Substitutions in a minibinder against ArsR

The target is the arsenic resistance operon repressor ArsR, from the Terrabacteria group.

Target sequence: MSIQTDVDISGTAAGLKALGDPVRLRLLQELAGRPGGESCVCDLLELFDLSQPTISHHLKVLRGAGLVVSERRGTWMYYRVVTDAVRQLSDALRAMAVVSGSVEECR

Starting binder sequence: GAREAFEKLLENPKVAEKFKEYISEEDYKELIREVKEKAPQIVLYNILDMVSEDEEDLREFVELFKENTNDRDILMAIDEFYNKVIGQ

All structures and effects on binding described here are computed, not measured, and reflect how a structure prediction model judges the interface.

The first trial makes I23E/F81N in the starting binder, and predicted binding goes down. Binder Ile23, in a loop, originally rests against target Arg72, while Phe81 in binder helix 6 covers target Pro53 and Ser56. The variant cannot be placed on the target with confidence. Both substitutions trade a nonpolar side chain for a polar one, so lost packing is a plausible cause, though either could be responsible.

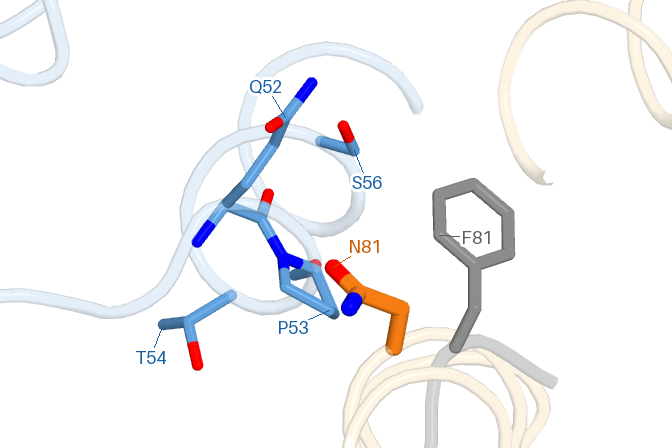
F81N laid onto the earlier design's pose near target Gln52, Pro53, Thr54 and Ser56, with the old side chain in gray, the new one in orange and target residues in blue. Dashes in these pictures mark polar contacts in a single prediction; the discussion ignores those that don't recur across predictions.

Our model suggests that I86R hinders recognition of the target. Ile86, in binder helix 6, only grazes target Lys60, and with arginine there the model finds no dependable binding arrangement. So little contact is at stake that repulsion between the new positive charge and Lys60 seems a likelier explanation than lost packing.

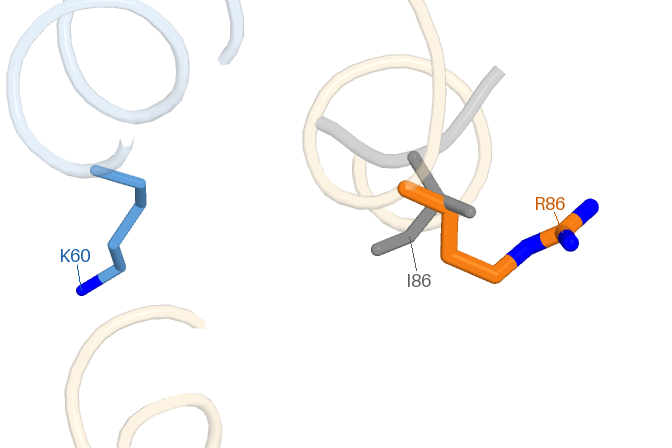
I86R beside target Lys60.

The E80R/F81M variant, set against the current lead (still the starting design), is a weaker predicted binder. Binder Glu80 and Phe81 both lie against target Pro53, with Phe81 also reaching Ser56, and the variant's placement is uncertain. Methionine lacks the flat ring that suits a proline surface, and arginine reverses the neighboring charge, but the two effects cannot be separated.

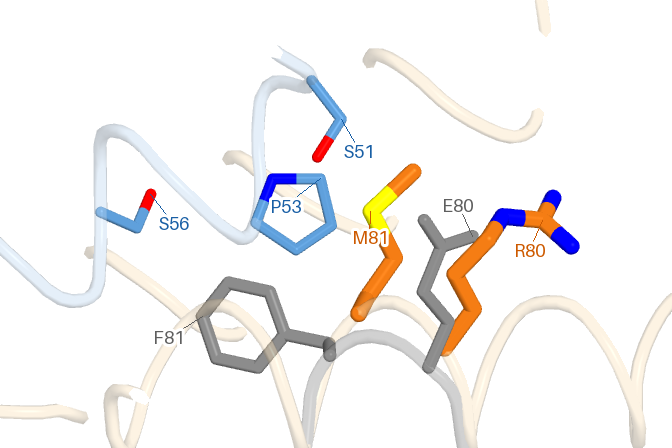
E80R/F81M laid onto the earlier design's pose near target Ser51, Pro53 and Ser56.

If you make D27N, predicted binding stays about where it is. Asp27, in binder helix 3, lies against target Arg72 and forms a salt bridge with it. The neutral Asn27 sits against target Gly74 instead, and binder Asn46 loses its hydrogen bond to target Gln52. The salt bridge appears dispensable in this setting, but the substitution offers no gain and is not kept.

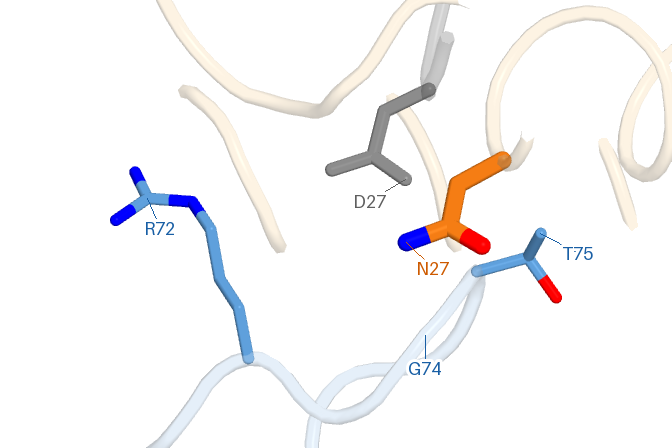
D27N with target Arg72, Gly74 and Thr75.

According to the model, D27L/F81M impairs recognition of the target. The pair removes the binder's salt bridge to target Arg72 and its ring over target Pro53 and Ser56, leaving no reliable complex. Since D27N gives up the salt bridge at little cost, suspicion falls on the loss of Phe81 or on the nonpolar leucine beside a charged residue.

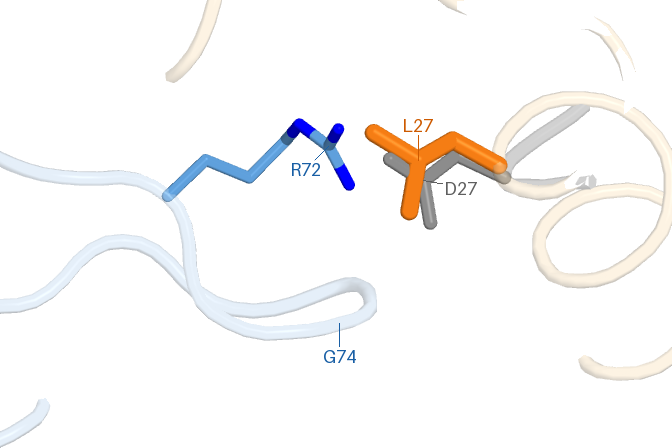
D27L laid onto the earlier design's pose near target Arg72 and Gly74.

Compared with the current lead, the N46V/F81Y variant is expected to bind more weakly. Asn46, in binder helix 4, hydrogen bonds to target Gln52 and the backbone of Thr75, and leans on Trp76. Valine cannot make those bonds, while tyrosine adds a hydroxyl to the ring facing target Pro53. Either might explain why the model cannot settle on a placement.

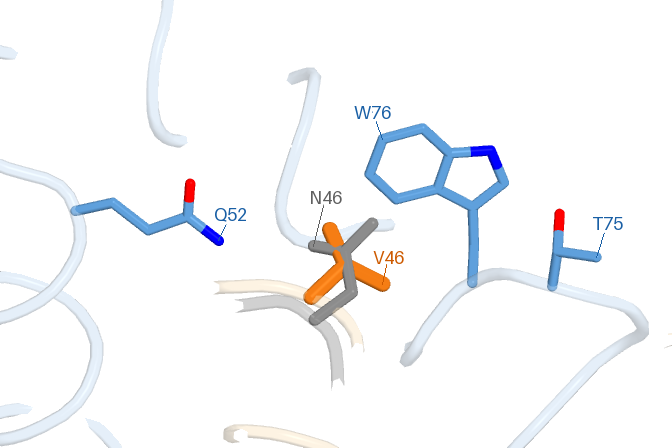
N46V with target Gln52, Thr75 and Trp76.

With E30D/Y45F in the binder, predicted binding stays essentially put. Glu30, in helix 3, just brushes target Thr75, and the shorter aspartate has no consistent partner. In binder helix 4, Phe45 covers target Gln52 and Pro53 as Tyr45 does, which suggests that the ring matters more than its hydroxyl. The current lead is unchanged.

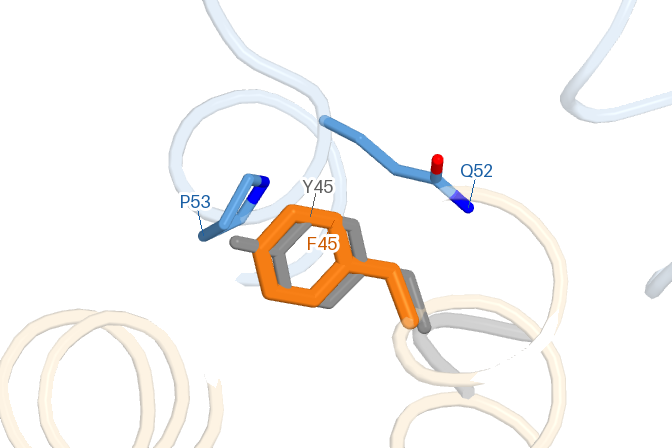
Y45F with target Gln52 and Pro53.

The model indicates that I23H/V85T hinders recognition of the target. Binder Ile23 contacts target Arg72, and Val85 in binder helix 6 nestles against target His57 and Lys60. The variant has no trustworthy docked structure. Threonine is close to valine in shape and histidine is a polar ring, so added polarity at either site may be the problem.

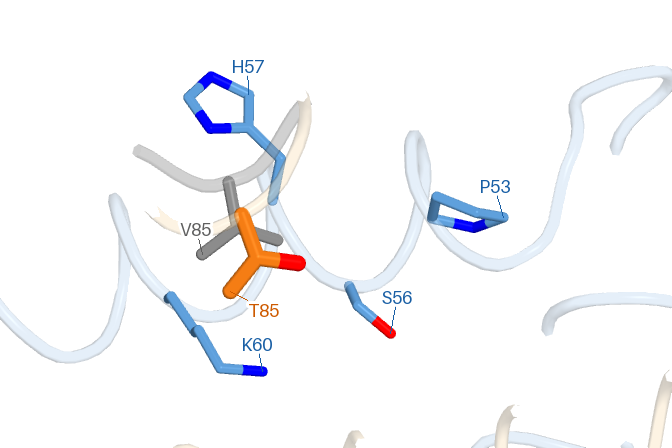
V85T with target Pro53, Ser56, His57 and Lys60.

The D27Y/N46M variant is a weaker predicted binder than the current lead. It replaces the aspartate paired with target Arg72 and the asparagine bonded to target Gln52 and Thr75, and its position on the target is unresolved. Both new side chains are larger and less polar, so crowding and lost polar contacts are each possible.

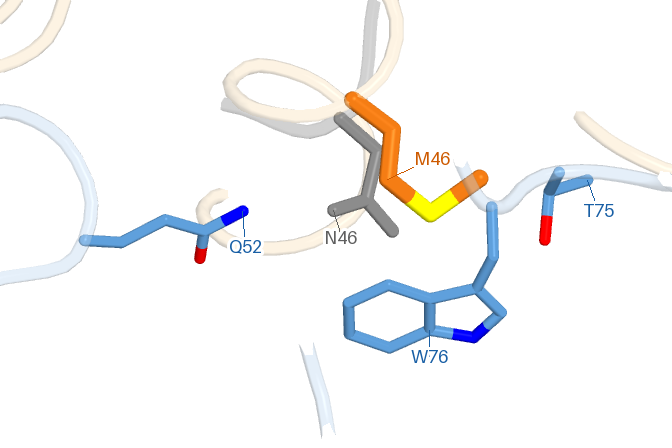
N46M laid onto the earlier design's pose near target Gln52, Thr75 and Trp76.

If you make E53Q, predicted binding goes up sharply. Glu53, in binder helix 4, lies against target Arg63 and hydrogen bonds to Ser70. Gln53 keeps those contacts, adds hydrogen bonds to target Arg63 (including one involving backbone) and Tyr79, and meets Met77. Binder Glu34 and Lys38 also come to rest on target Trp76.

An acid might seem the natural partner for arginine, but Glu53 forms no salt bridge here. An amide can both donate and accept hydrogen bonds and is easier to bury, which probably suits this site between a target helix and the neighboring strands. The E53Q variant becomes the current lead.

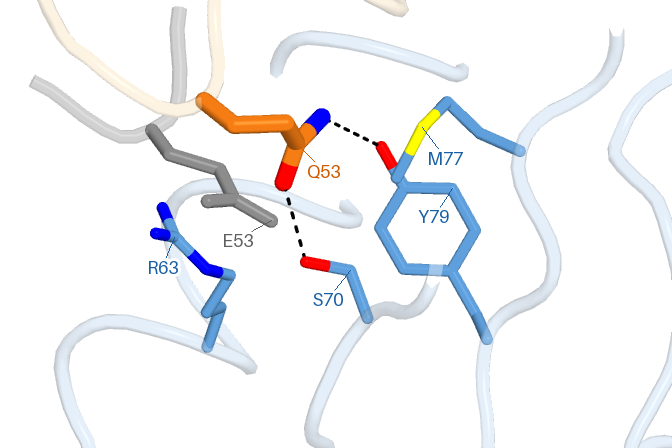
E53Q with target Arg63, Ser70, Met77 and Tyr79.

Our model suggests that L31Q, added to this lead, weakens recognition of the target. Leu31, in binder helix 3, sits against Thr75 in a target loop, and Gln31 does the same. The contacts alone do not explain the drop, although a flexible polar side chain may cover the threonine's methyl group less well.

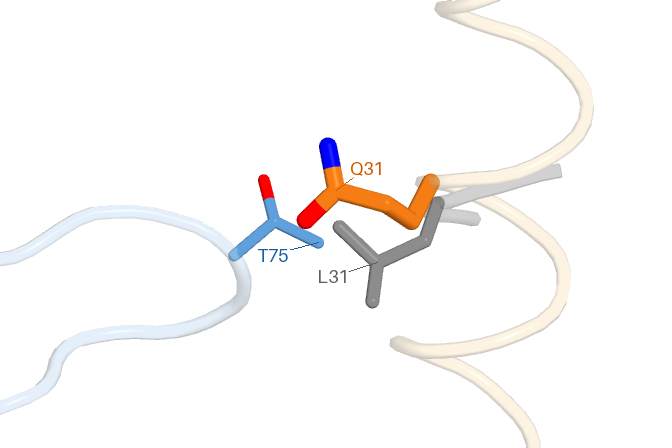
L31Q beside target Thr75.

The L31Y/E55D variant, set against the current lead, is a stronger predicted binder. Binder Tyr31 maintains the contact with target Thr75, now with a broad ring. In binder helix 5, Glu55 hardly reaches target Lys60, whereas the shorter Asp55 forms a salt bridge with it.

Elsewhere, binder Asp27 shifts from target Gly74 to Arg72, Glu34 leaves target Trp76 to lie against Thr75, and Asp49 gains contact with target Met77. The salt bridge is an appealing explanation, but neither substitution is tested alone. Both are carried forward in the current lead.

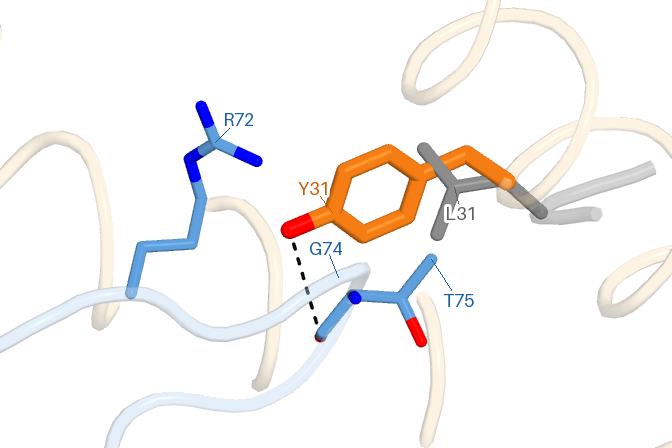
L31Y with target Arg72, Gly74 and Thr75.

If you make Y31E/D49Y, predicted binding falls steeply. Binder Tyr31 covers target Thr75, and Asp49 in binder helix 4 hydrogen bonds to target Ser56 and Tyr79 while touching Met77. No credible complex emerges for the variant. A tyrosine may be too large for the aspartate's polar niche, and glutamate at 31 may share glutamine's drawback, so the loss cannot be assigned to one site.

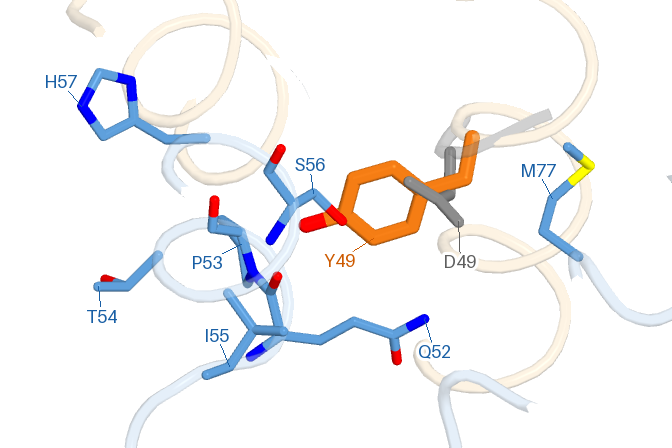
D49Y laid onto the earlier design's pose near target Gln52, Pro53, Ser56, His57 and Met77.

The model suggests that E34R/M50Q severely hinders recognition of the target. In binder helix 3, Arg34 retains Glu34's hydrogen bond to target Thr75 but not its packing. In binder helix 4, Gln50 lies against target Arg72 and Met77 as Met50 does, and adds backbone-mediated hydrogen bonds with Arg72 and Thr75. Meanwhile, binder Asp49 loses its bond to target Tyr79, and Asp27 slides from target Arg72 toward Gly74.

New hydrogen bonds evidently do not guarantee a better prediction. The cost may come from burying an amide where methionine fits, or from bringing a positive charge toward the loop next to target Arg72.

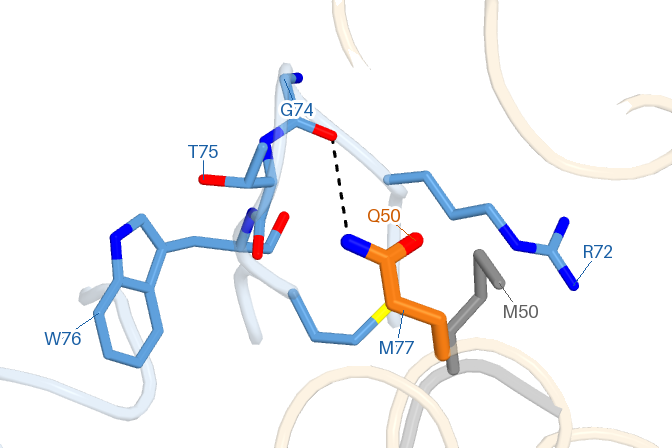
M50Q with target Arg72, Gly74, Thr75, Trp76 and Met77.

Relative to the current lead, the I23V/I86M variant is expected to bind more strongly. Binder Val23 touches target Arg72 as isoleucine does, and Met86 remains at the fringe of target Lys60. Binder Asp27 stops packing against Arg72, and the contacts do not account for the gain. Unlike the earlier substitutions at these positions, both preserve nonpolar character. The pair joins the current lead.

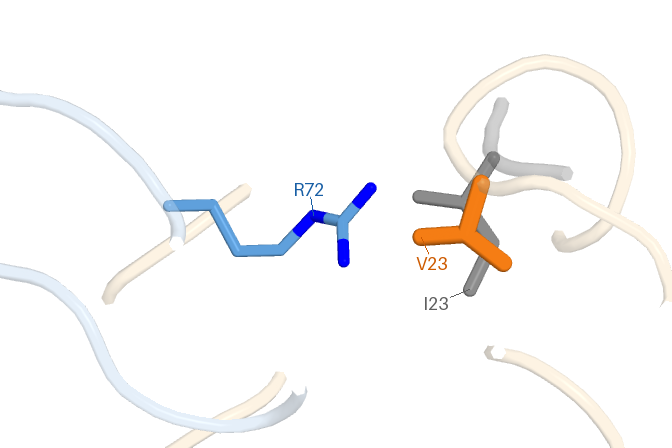
I23V beside target Arg72.

With Y45F/K84T, predicted binding stays roughly level. Binder Phe45 again matches tyrosine's contacts with target Gln52 and Pro53. Lys84, in binder helix 6, lies along target Pro53 and Thr54 and has a backbone-mediated hydrogen bond with His57. Thr84 gives up only the Thr54 contact, so the lysine's length and charge seem to add little. Neither substitution is kept.

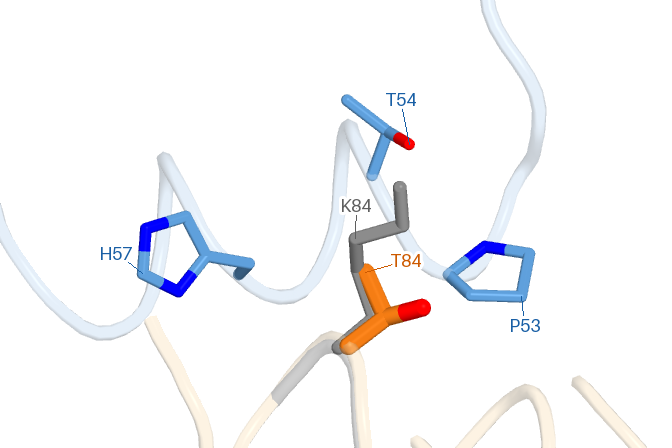
K84T with target Pro53, Thr54 and His57.

Our model suggests that F81W hinders recognition of the target. Binder Trp81 still covers target Pro53 and Ser56, but its neighbors rearrange: Glu80 loses target Pro53, Val85 gains it, and Met86 settles against target Lys60. The larger ring may nudge helix 6 out of its preferred position. Together with the paired trials of asparagine, methionine and tyrosine, this points to a site well fitted to phenylalanine.

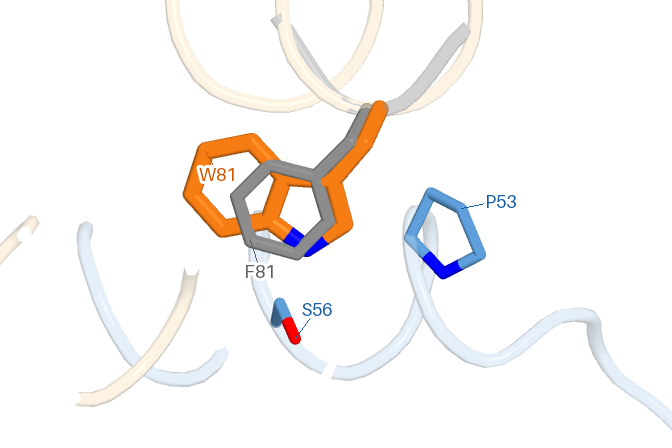
F81W with target Pro53 and Ser56.

The N46L variant, set against the current lead, is a weaker predicted binder. Binder Leu46 keeps the contact with target Trp76 but cannot hydrogen bond to Gln52. Binder Ile42 loses target Trp76 and Asp49 loses target Met77, while Asp27 picks up target Gly74 and Tyr31 bonds to the backbone of target Thr75. Leucine is near asparagine in size, so the polar amide is probably what matters, consistent with the valine and methionine trials.

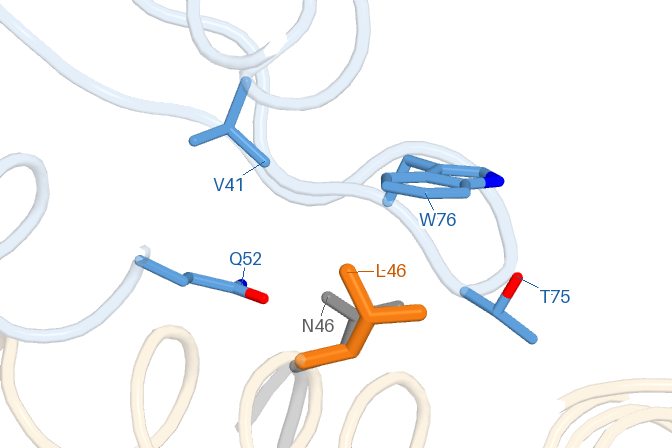
N46L with target Val41, Gln52, Thr75 and Trp76.

The best design overall carries I23V/L31Y/E53Q/E55D/I86M. It is predicted to bind far better than the starting design, and its interface is modelled with confidence.

Final binder sequence: GAREAFEKLLENPKVAEKFKEYVSEEDYKEYIREVKEKAPQIVLYNILDMVSQDDEDLREFVELFKENTNDRDILMAIDEFYNKVMGQ

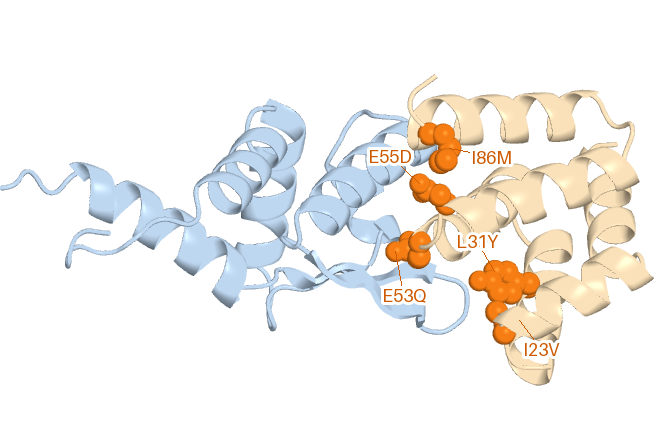
The whole final complex, with the target in pale blue, the binder in pale orange and side chains that differ from the start as orange spheres.

For this target, the predictions favor well-fitted polar side chains along binder helix 4. The clearest preference is glutamine over glutamate at 53, facing target Arg63, Ser70, Met77 and Tyr79. Asn46 supplies an amide for target Gln52, and Asp49 links target Ser56 and Tyr79, although the evidence for 49 comes from a paired substitution.

Around these, the predictions favor nonpolar surfaces. Phenylalanine at binder position 81 and either tyrosine or phenylalanine at 45 cover target Pro53. Binder Met50 lies against target Arg72 and Met77, Ile42 against Trp76, and Val85 against Ser56 and Lys60. Leucine or tyrosine at 31 suits target Thr75, with binder Glu34 alongside. At the edges, the favored combination has valine at 23 by target Arg72, and aspartate at 55 and methionine at 86 by target Lys60, each introduced as part of a pair. Binder positions 27, 30 and 84 appear to tolerate asparagine, aspartate and threonine, respectively.

Single substitutions argue against arginine at binder position 86, glutamine at 31, tryptophan at 81 and leucine at 46. Less directly, the paired predictions discourage polar replacements at 23, 50 and 85, arginine at 34 or 80, and bulky side chains at 27 or 49.